Researcher: The surface this antibody Fv covers is a largely helical face of PTS lactose/cellobiose transporter subunit IIA, where acidic side chains mix with lysines and nonpolar residues.

The target is: METNSVLDEEYLMNLLCQAGAAKSAAMDAIFKAREGSHSEALHQLQISDEIFKEVHKCQTELISMDEGKGKIQMTLILTHIQDHIMNGMLCKEIATELVELYRQCKEKQNA

The starting Fv is: VH: QVQLLESGAELARPGASVKLSCKASGYSFKLYSMQWVRQRPGQGLEWIGAILIVIRGARYSQKFKGKATLTADTSSSTASMQLSSLASEDSAVYYCARTPGLDGYWGQGTSVTVSS VL: DIQMTQSPSSLSASLGGKVTITCKANQDIGDDLAWYQHKPGKGPRLLIYYASYLKSGISSRFSGSGSGRDYSFSISNLEPEDAATYYCLQDHSLVYTFGGGTKLEIK

A model of the two together, with the target as the first chain:
């Protein structure tokens, strides 16, 4: 039986950095919306969504190569990276709702 | 700057094999996959397959299973495709492209001509 | 492999006009669809990704829409350089599939 493949640390760190950048963009979108800069807020949400979609494709490729058989060794670092990805995705979902909430608040102020 | 430089034109006889190469520069080669696409004269684009560089995992469209074999060499940052049992319908321009990514980087294309 | 049906296969239009091209998948592809422009002697050029996102540096005259199985691509204010063949590509599965292509001629 072959030993499980261990993913390259550079590859794993790249995924972590991307997840962090996407989360940062989502948080910045909330800040922009609070300042009244709705179009900039939407732009930051788009950046966040683009990065998470690319990270998701990387995850899907890895899952397919693992075939659900544990061919890729699960390390604490890989688990940590998966946690950050999921945390960031939740953050983006919440930021989307907050940006819309701030938009509605600004419309009522201008009405 | 990201570049994908493909190998030169190939002329081959029916039944032969050729190996096309795609040399990457300007980025970390193993962080991506490399896909291959062809266009036969007067025809549309056909997706051949892709290789996940970090684990050398290749995947192919059903049409090209057994025809194409994808490999990669991280020491030279080069992805390769071997086409076997060449026939006249394999005459085409072959492209490599980096994937996944929002950047759309493609090689310039390699012409393969199969004639008797 | 996922099948992509692109229509029309060719079309002719006037400068300043608008055209729309469609792609239909044989299953739900979750907006995992790109649109490419291909001119003779050049590699394909990415215009639209994830069904509706405009690639950085691409004119806003290009747009994409759709969901599920049904996707559309439009070019407004047609210019002479828009004459090309256009392709959709699904990247939902690990095995990608191009549509059959649409050759656009500008009168």
């Amino acid at each position: 039986m072959e030993t499980n493949s261990v993913l390259d640390e550079e590859y794993l760190m790249n995924l972590l950095c991307q997840a962090g950048a996407a989360k940062s963009a989502a948080m910045d979108a909330i800040f922009k919306a609070r300042e009244g800069s709705h179009s900039e807020a939407l732009h930051q949400l788009q950046i966040s969504d683009e990065i998470f979609k690319e990270v998701h494709k990387c995850q899907t490729e890895l899952i397919s190569m693992d075939e659900g058989k544990g061919k890729i060794q699960m390390t604490l670092i890989l688990t940590h990276i998966q946690d950050h990805i999921m945390n960031g995705m939740l953050c983006k979902e919440i930021a989307t709702e907050l940006v819309e909430l701030y938009r509605q608040c600004k419309e009522k102020q201008n009405a | 700057q990201v570049q994908l430089l493909e190998s030169g034109a190939e002329l081959a006889r029916p039944g032969a094999s050729v190996k096309l190469s795609c040399k990457a520069s300007g980025y970390s080669f193993k962080l991506y996959s490399m896909q291959w696409v062809r266009q036969r004269p007067g025809q549309g684009l056909e997706w051949i397959g892709a290789i996940l560089i970090v684990i050398r995992g290749a995947r192919y469209s059903q049409k090209f299973k057994g025809k194409a074999t994808l490999t990669a060499d991280t020491s030279s940052s080069t992805a390769s495709m071997q086409l076997s049992s060449l026939a006249s319908e394999d005459s085409a321009v072959y492209y490599c492209a980096r994937t996944p990514g929002l950047d759309g980087y493609w090689g310039q294309g390699t012409s393969v001509t199969v004639s008797s | 492999d996922i099948q992509m049906t692109q229509s029309p296969s060719s079309l002719s239009a006037s400068l300043g006009g608008k055209v729309t091209i469609t792609c239909k998948a044989n299953q739900d592809i979750g907006d995992d669809l790109a649109w490419y422009q291909h001119k003779p002697g050049k590699g394909p050029r990415l215009l639209i990704y994830y069904a509706s996102y405009l690639k950085s540096g691409i004119s806003s005259r290009f747009s994409g829409s759709g969901s599920g199985r049904d996707y559309s691509f439009s070019i407004s204010n047609l210019e002479p350089e828009d004459a090309a063949t256009y392709y959709c590509l699904q990247d939902h599965s690990l095995v990608y599939t191009f549509g059959g292509g649409t050759k656009l001629e500008i009168k």

How do they meet?

Modeller: The structures and binding effects are all computed rather than measured, so they may be mistaken. H: and L: mark heavy and light chain residues, numbered sequentially along each chain, and target residues have no prefix. The heavy loops reach D8, E10, Y11, E61 and M65, while the light chain lies along D49, E50, K53 and K57.

Researcher: What happens in the first round, H:S33Y/H:R59K/H:P100D?

Modeller: H:S33 hydrogen-bonds to E61, H:R59 forms a salt bridge with it, and H:P100 grazes E54. The variant is predicted to bind more weakly, so the start remains the running best. No reliable pose emerges, but disturbing these E61 partners while adding an acid near E54 may be costly.

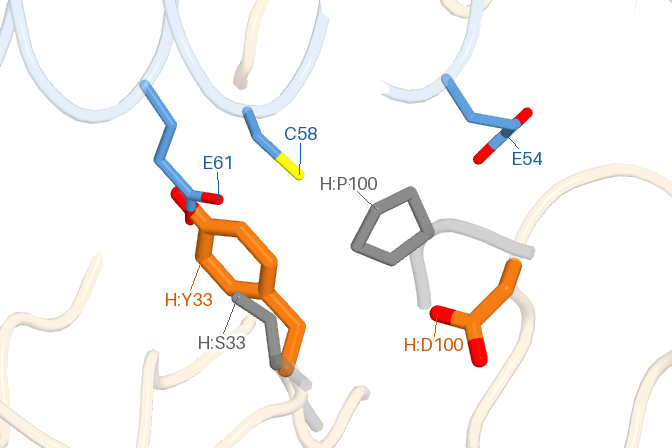
H:P100D/H:S33Y overlaid on the earlier pose near E54, C58 and E61, with old side chains gray, new ones orange and target residues blue. The close-ups each come from a single predicted structure, whose polar contacts are dashed; a bond that most other predictions lack is treated as absent in the text.

Researcher: And H:L31E/H:R59H/L:Y50I?

Modeller: H:L31 rests against E10, Y11 and N14, H:R59 pairs with E61, and L:Y50 contacts K53 and hydrogen-bonds to E54. Predicted binding is weaker. The geometry is uncertain, though glutamate could repel E10, and isoleucine has no hydroxyl to offer E54.

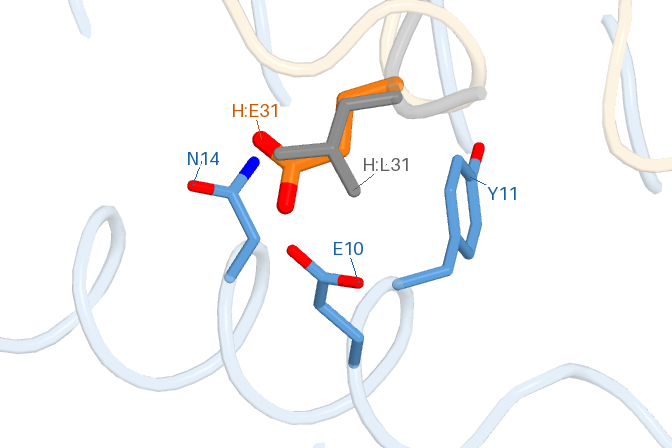
H:L31E overlaid on the earlier pose beside E10, Y11 and N14.

Researcher: What about H:L52N/L:Y50W?

Modeller: H:L52, in CDR-H2, leans on E61, and L:Y50, in CDR-L2, meets K53 and E54. This pair ranks worse and cannot be placed with confidence. Losing leucine's nonpolar surface or tyrosine's hydrogen bond might account for it.

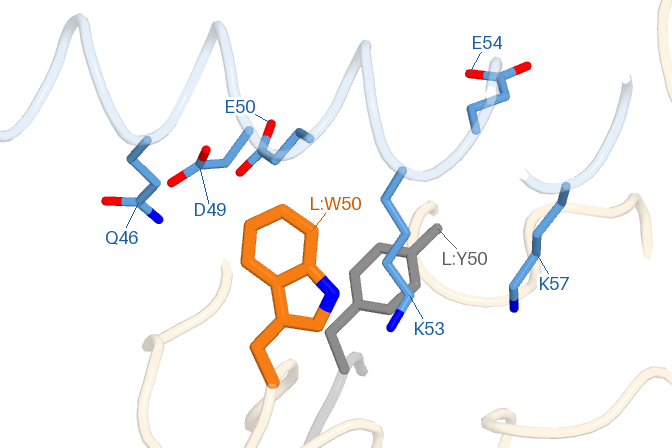
L:Y50W with E50, K53, E54 and K57.

Researcher: How does H:L52F/H:I55L fare?

Modeller: The original side chains lie against E61 and M65, respectively. Predicted affinity is lower, with no trustworthy pose. Both substitutions stay hydrophobic, which suggests that shape matters in this loop too.

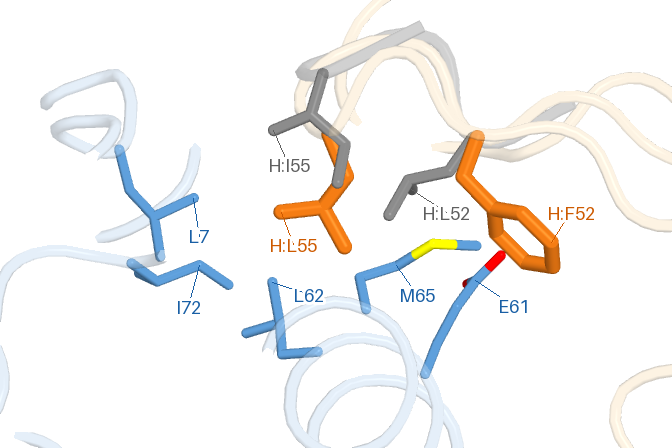
H:I55L/H:L52F overlaid on the earlier pose near E61, L62, M65 and I72.

Researcher: What does H:G101V/L:Y53D do?

Modeller: H:G101 brushes E54, while L:Y53 contacts Q46 and E50 and hydrogen-bonds to D49. The combination is expected to reduce affinity. Its contacts are unresolved, but aspartate beside D49 and E50 would plausibly be repelled.

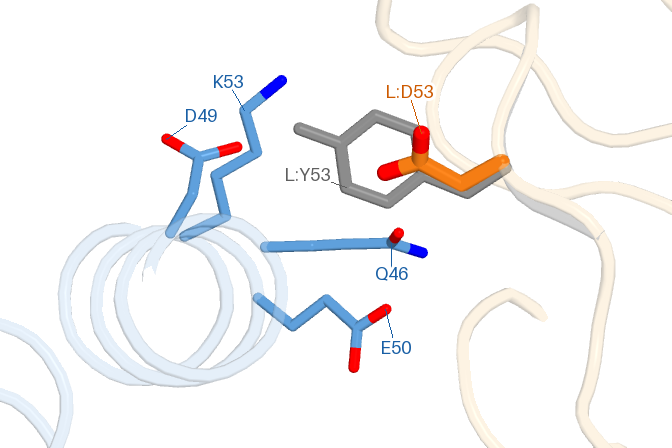
L:Y53D overlaid on the earlier pose beside Q46, D49, E50 and K53.

Researcher: And H:G57D/H:L102G?

Modeller: H:G57 just reaches M65, and H:L102, in CDR-H3, sits against E50 and E54. This variant ranks worse, without a dependable pose. Glycine may leave a gap and loosen the loop, though the added acid could also contribute.

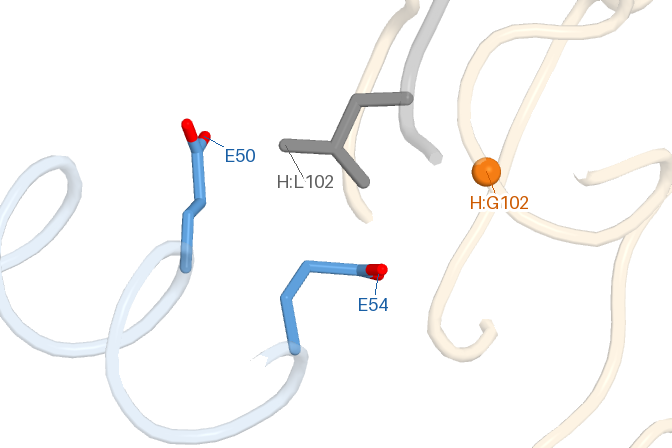
H:L102G overlaid on the earlier pose near E50 and E54.

Researcher: What comes of H:S33L/H:G101P?

Modeller: The serine hydrogen-bonds to E61, and the glycine skims E54. Binding is predicted to be weaker, so the start still stands. The arrangement is unclear, but leucine cannot supply serine's hydrogen bond, and proline may distort CDR-H3.

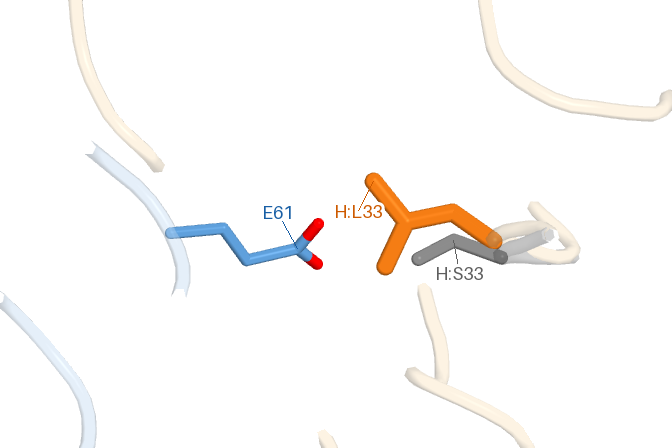
H:S33L overlaid on the earlier pose beside E61.

Researcher: How about H:P100L/L:V95P?

Modeller: H:P100 hardly reaches E54, and L:V95, in CDR-L3, has no lasting target contact. This design is predicted to bind more tightly and becomes the running best. H:L100 makes a backbone hydrogen bond to K57, while L:P95 still lacks steady contact. H:Q35 gains a hydrogen bond to E61, H:L52 shifts from E61 to L62 and M65, and H:R59 loses its E61 salt bridge. Removing one proline and adding another probably resettles the loops, but neither substitution can be credited alone.

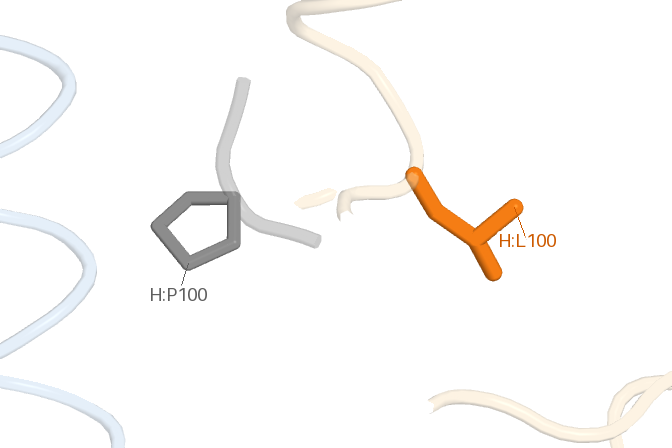
H:P100L with the old binder overlaid on the new pose and no target residue close enough to draw.

Researcher: On that background, what about H:A58Y/L:Y50W/L:D91E?

Modeller: H:A58 grazes M65, L:Y50 rests on K53, and L:D91 both lies against K57 and forms a salt bridge with it. The result ranks worse than the running best. H:Y58 and L:W50 add no contacts. L:E91 keeps the salt bridge without the packing, and framework residue L:Y49 stops pressing against E50. The larger side chains may fit less snugly.

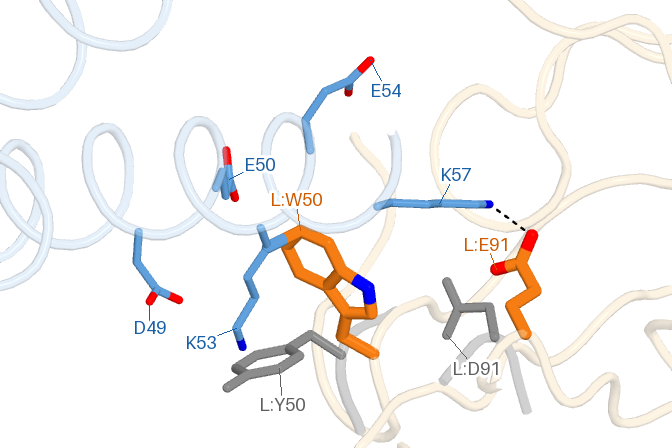
L:Y50W/L:D91E with E50, K53, E54 and K57.

Researcher: And H:S33Y/L:Y53K?

Modeller: H:S33 hydrogen-bonds to E61, while L:Y53 lies against Q46 and D49 and hydrogen-bonds to the latter. Predicted affinity is far lower, and no credible pose results. Every bulky replacement of H:S33 so far accompanies a decline, hinting at limited room, though none is tested alone. Both charges at L:Y53 also accompany declines, so its ring and hydroxyl may matter more than charge.

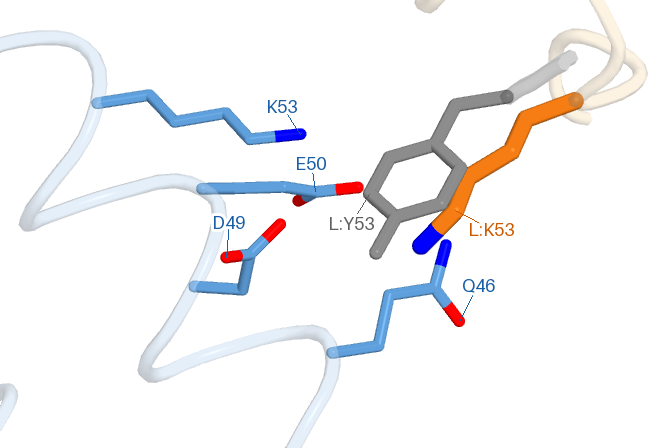
L:Y53K beside Q46, D49, E50 and K53.

Researcher: What happens with H:V54F/H:A58L/L:D91Q?

Modeller: H:V54 nestles against L7 and Y11, H:A58 brushes M65, and L:D91 pairs with K57. Predicted binding is much weaker. Without a reliable structure, I can only infer that phenylalanine crowds its site or that neutral glutamine gives up a useful attraction to K57.

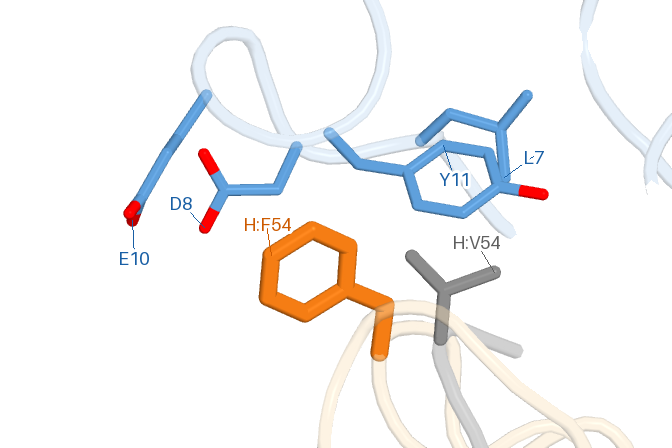
H:V54F with L7, D8, E10 and Y11.

Researcher: And with H:Y32W/H:A50G?

Modeller: H:Y32 has no persistent target contact, and H:A50 scarcely meets M65. The pair ranks far worse, with its placement uncertain. The contacts don't explain this, although these residues might support the loops from within.

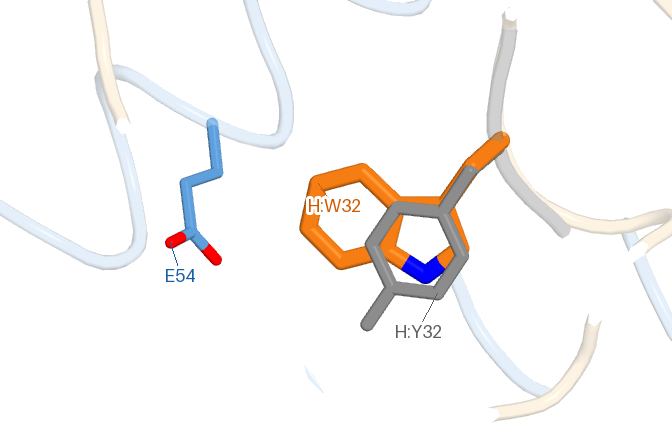
H:Y32W shown with E54.

Researcher: How does L:H92Y/L:Y96W compare?

Modeller: In CDR-L3, L:H92 lightly touches T60, and L:Y96 hydrogen-bonds to E61. These substitutions are expected to reduce affinity, leaving the running best unchanged. L:Y92 still only grazes T60, while L:W96 trades the hydrogen bond for contact with K57 and T60. The extra bulk may suit this loop poorly.

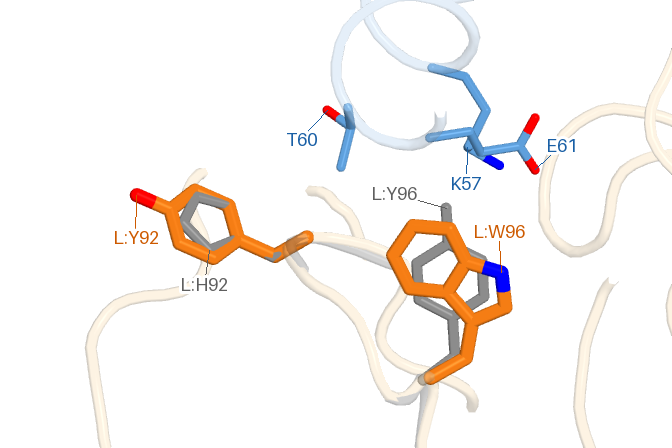
L:Y96W/L:H92Y near K57, T60 and E61.

Researcher: What about H:V54S/H:L102K/L:Y96F?

Modeller: H:V54 contacts L7 and Y11, H:L102 now lies along K53, E54 and K57, and L:Y96 hydrogen-bonds to E61. Predicted affinity is higher, and all three carry forward. H:K102 forms a salt bridge with E50 and rests against E54, making a backbone hydrogen bond to it. H:S54 only skims L7 and Y11, and L:F96 has no stable target contact.

Elsewhere, H:L100 settles against K57 and E61, and L:D32 against K57, while H:K30 lets go of E10 and H:Q35 loses its E61 hydrogen bond. A lysine among acids is a plausible source of the gain, but this round doesn't isolate it. The L:Y96 hydrogen bond appears dispensable in this combination.

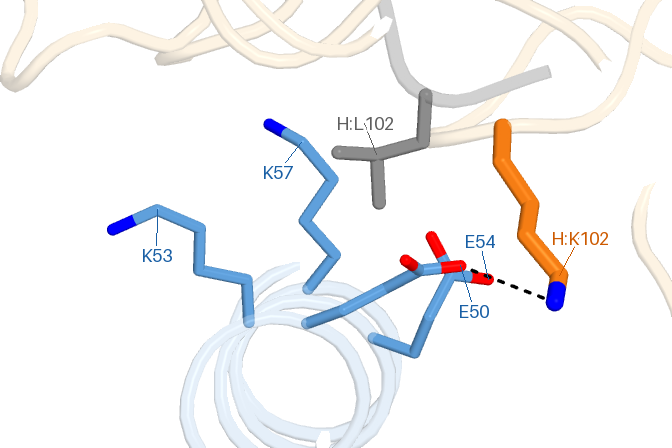
H:L102K with E50, K53, E54 and K57.

Researcher: And H:S54V/L:L94F?

Modeller: H:S54 makes only glancing contact with L7 and Y11, as L:L94 does with S64 and M65. Predicted binding is stronger, making this the running best. The restored valine fits against L7 and Y11, and L:F94 spreads across E61, S64 and M65. H:K30 recovers its packing and salt bridge with E10, and H:L52 regains E61. Fuller nonpolar contact at either site, or both, probably helps. The serine may therefore have been a passenger in the previous round.

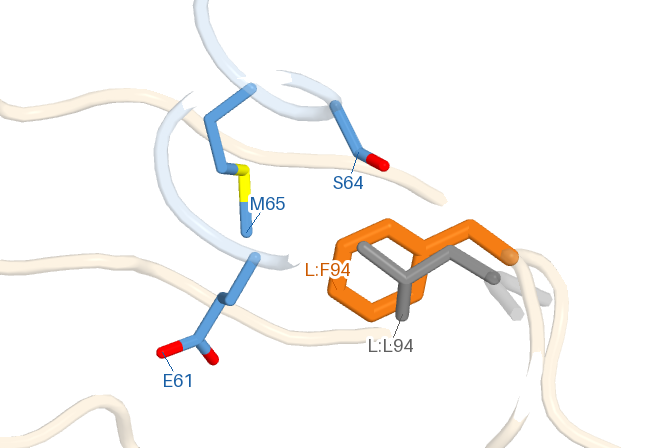
L:L94F beside E61, S64 and M65.

Researcher: Which design is best overall?

Modeller: That one, which differs from the start by H:P100L/H:L102K/L:L94F/L:V95P/L:Y96F. It ranks far better than the start, and its interface is predicted with moderate confidence.

Its sequence is: VH: QVQLLESGAELARPGASVKLSCKASGYSFKLYSMQWVRQRPGQGLEWIGAILIVIRGARYSQKFKGKATLTADTSSSTASMQLSSLASEDSAVYYCARTLGKDGYWGQGTSVTVSS VL: DIQMTQSPSSLSASLGGKVTITCKANQDIGDDLAWYQHKPGKGPRLLIYYASYLKSGISSRFSGSGSGRDYSFSISNLEPEDAATYYCLQDHSFPFTFGGGTKLEIK

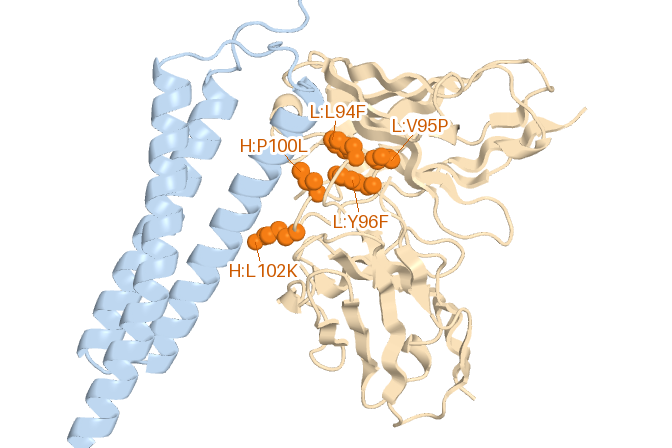
The whole final complex, with the target pale blue, the binder pale orange and side chains that differ from the start as orange spheres.

Researcher: So what does this target want from a binder?

Modeller: The predictions favor charges matched locally: H:K30 at D8 and E10, H:K102 at E50, H:R59 at E67, L:D31 at K53, and L:D32 and L:D91 at K57. They favor small hydroxyl side chains at H:S28 and H:S33, facing E10 and E61, and the tyrosines L:Y49, L:Y50 and L:Y53, which combine packing with hydrogen bonds along D49 to E54.

Nonpolar contact comes from aliphatic residues: H:L31 and H:V54 around Y11, H:L52 and H:I55 around L62 and M65, and H:L100 at K57 and E61. An aromatic ring fits at L:F94.

Because the substitutions come in groups, the cautions are tentative. The predictions disfavor new acids facing E10, D49 or E54, extra bulk at H:S33 or H:V54, tryptophan at H:Y32, L:Y50 or L:Y96, and replacing H:G101 or L:D91.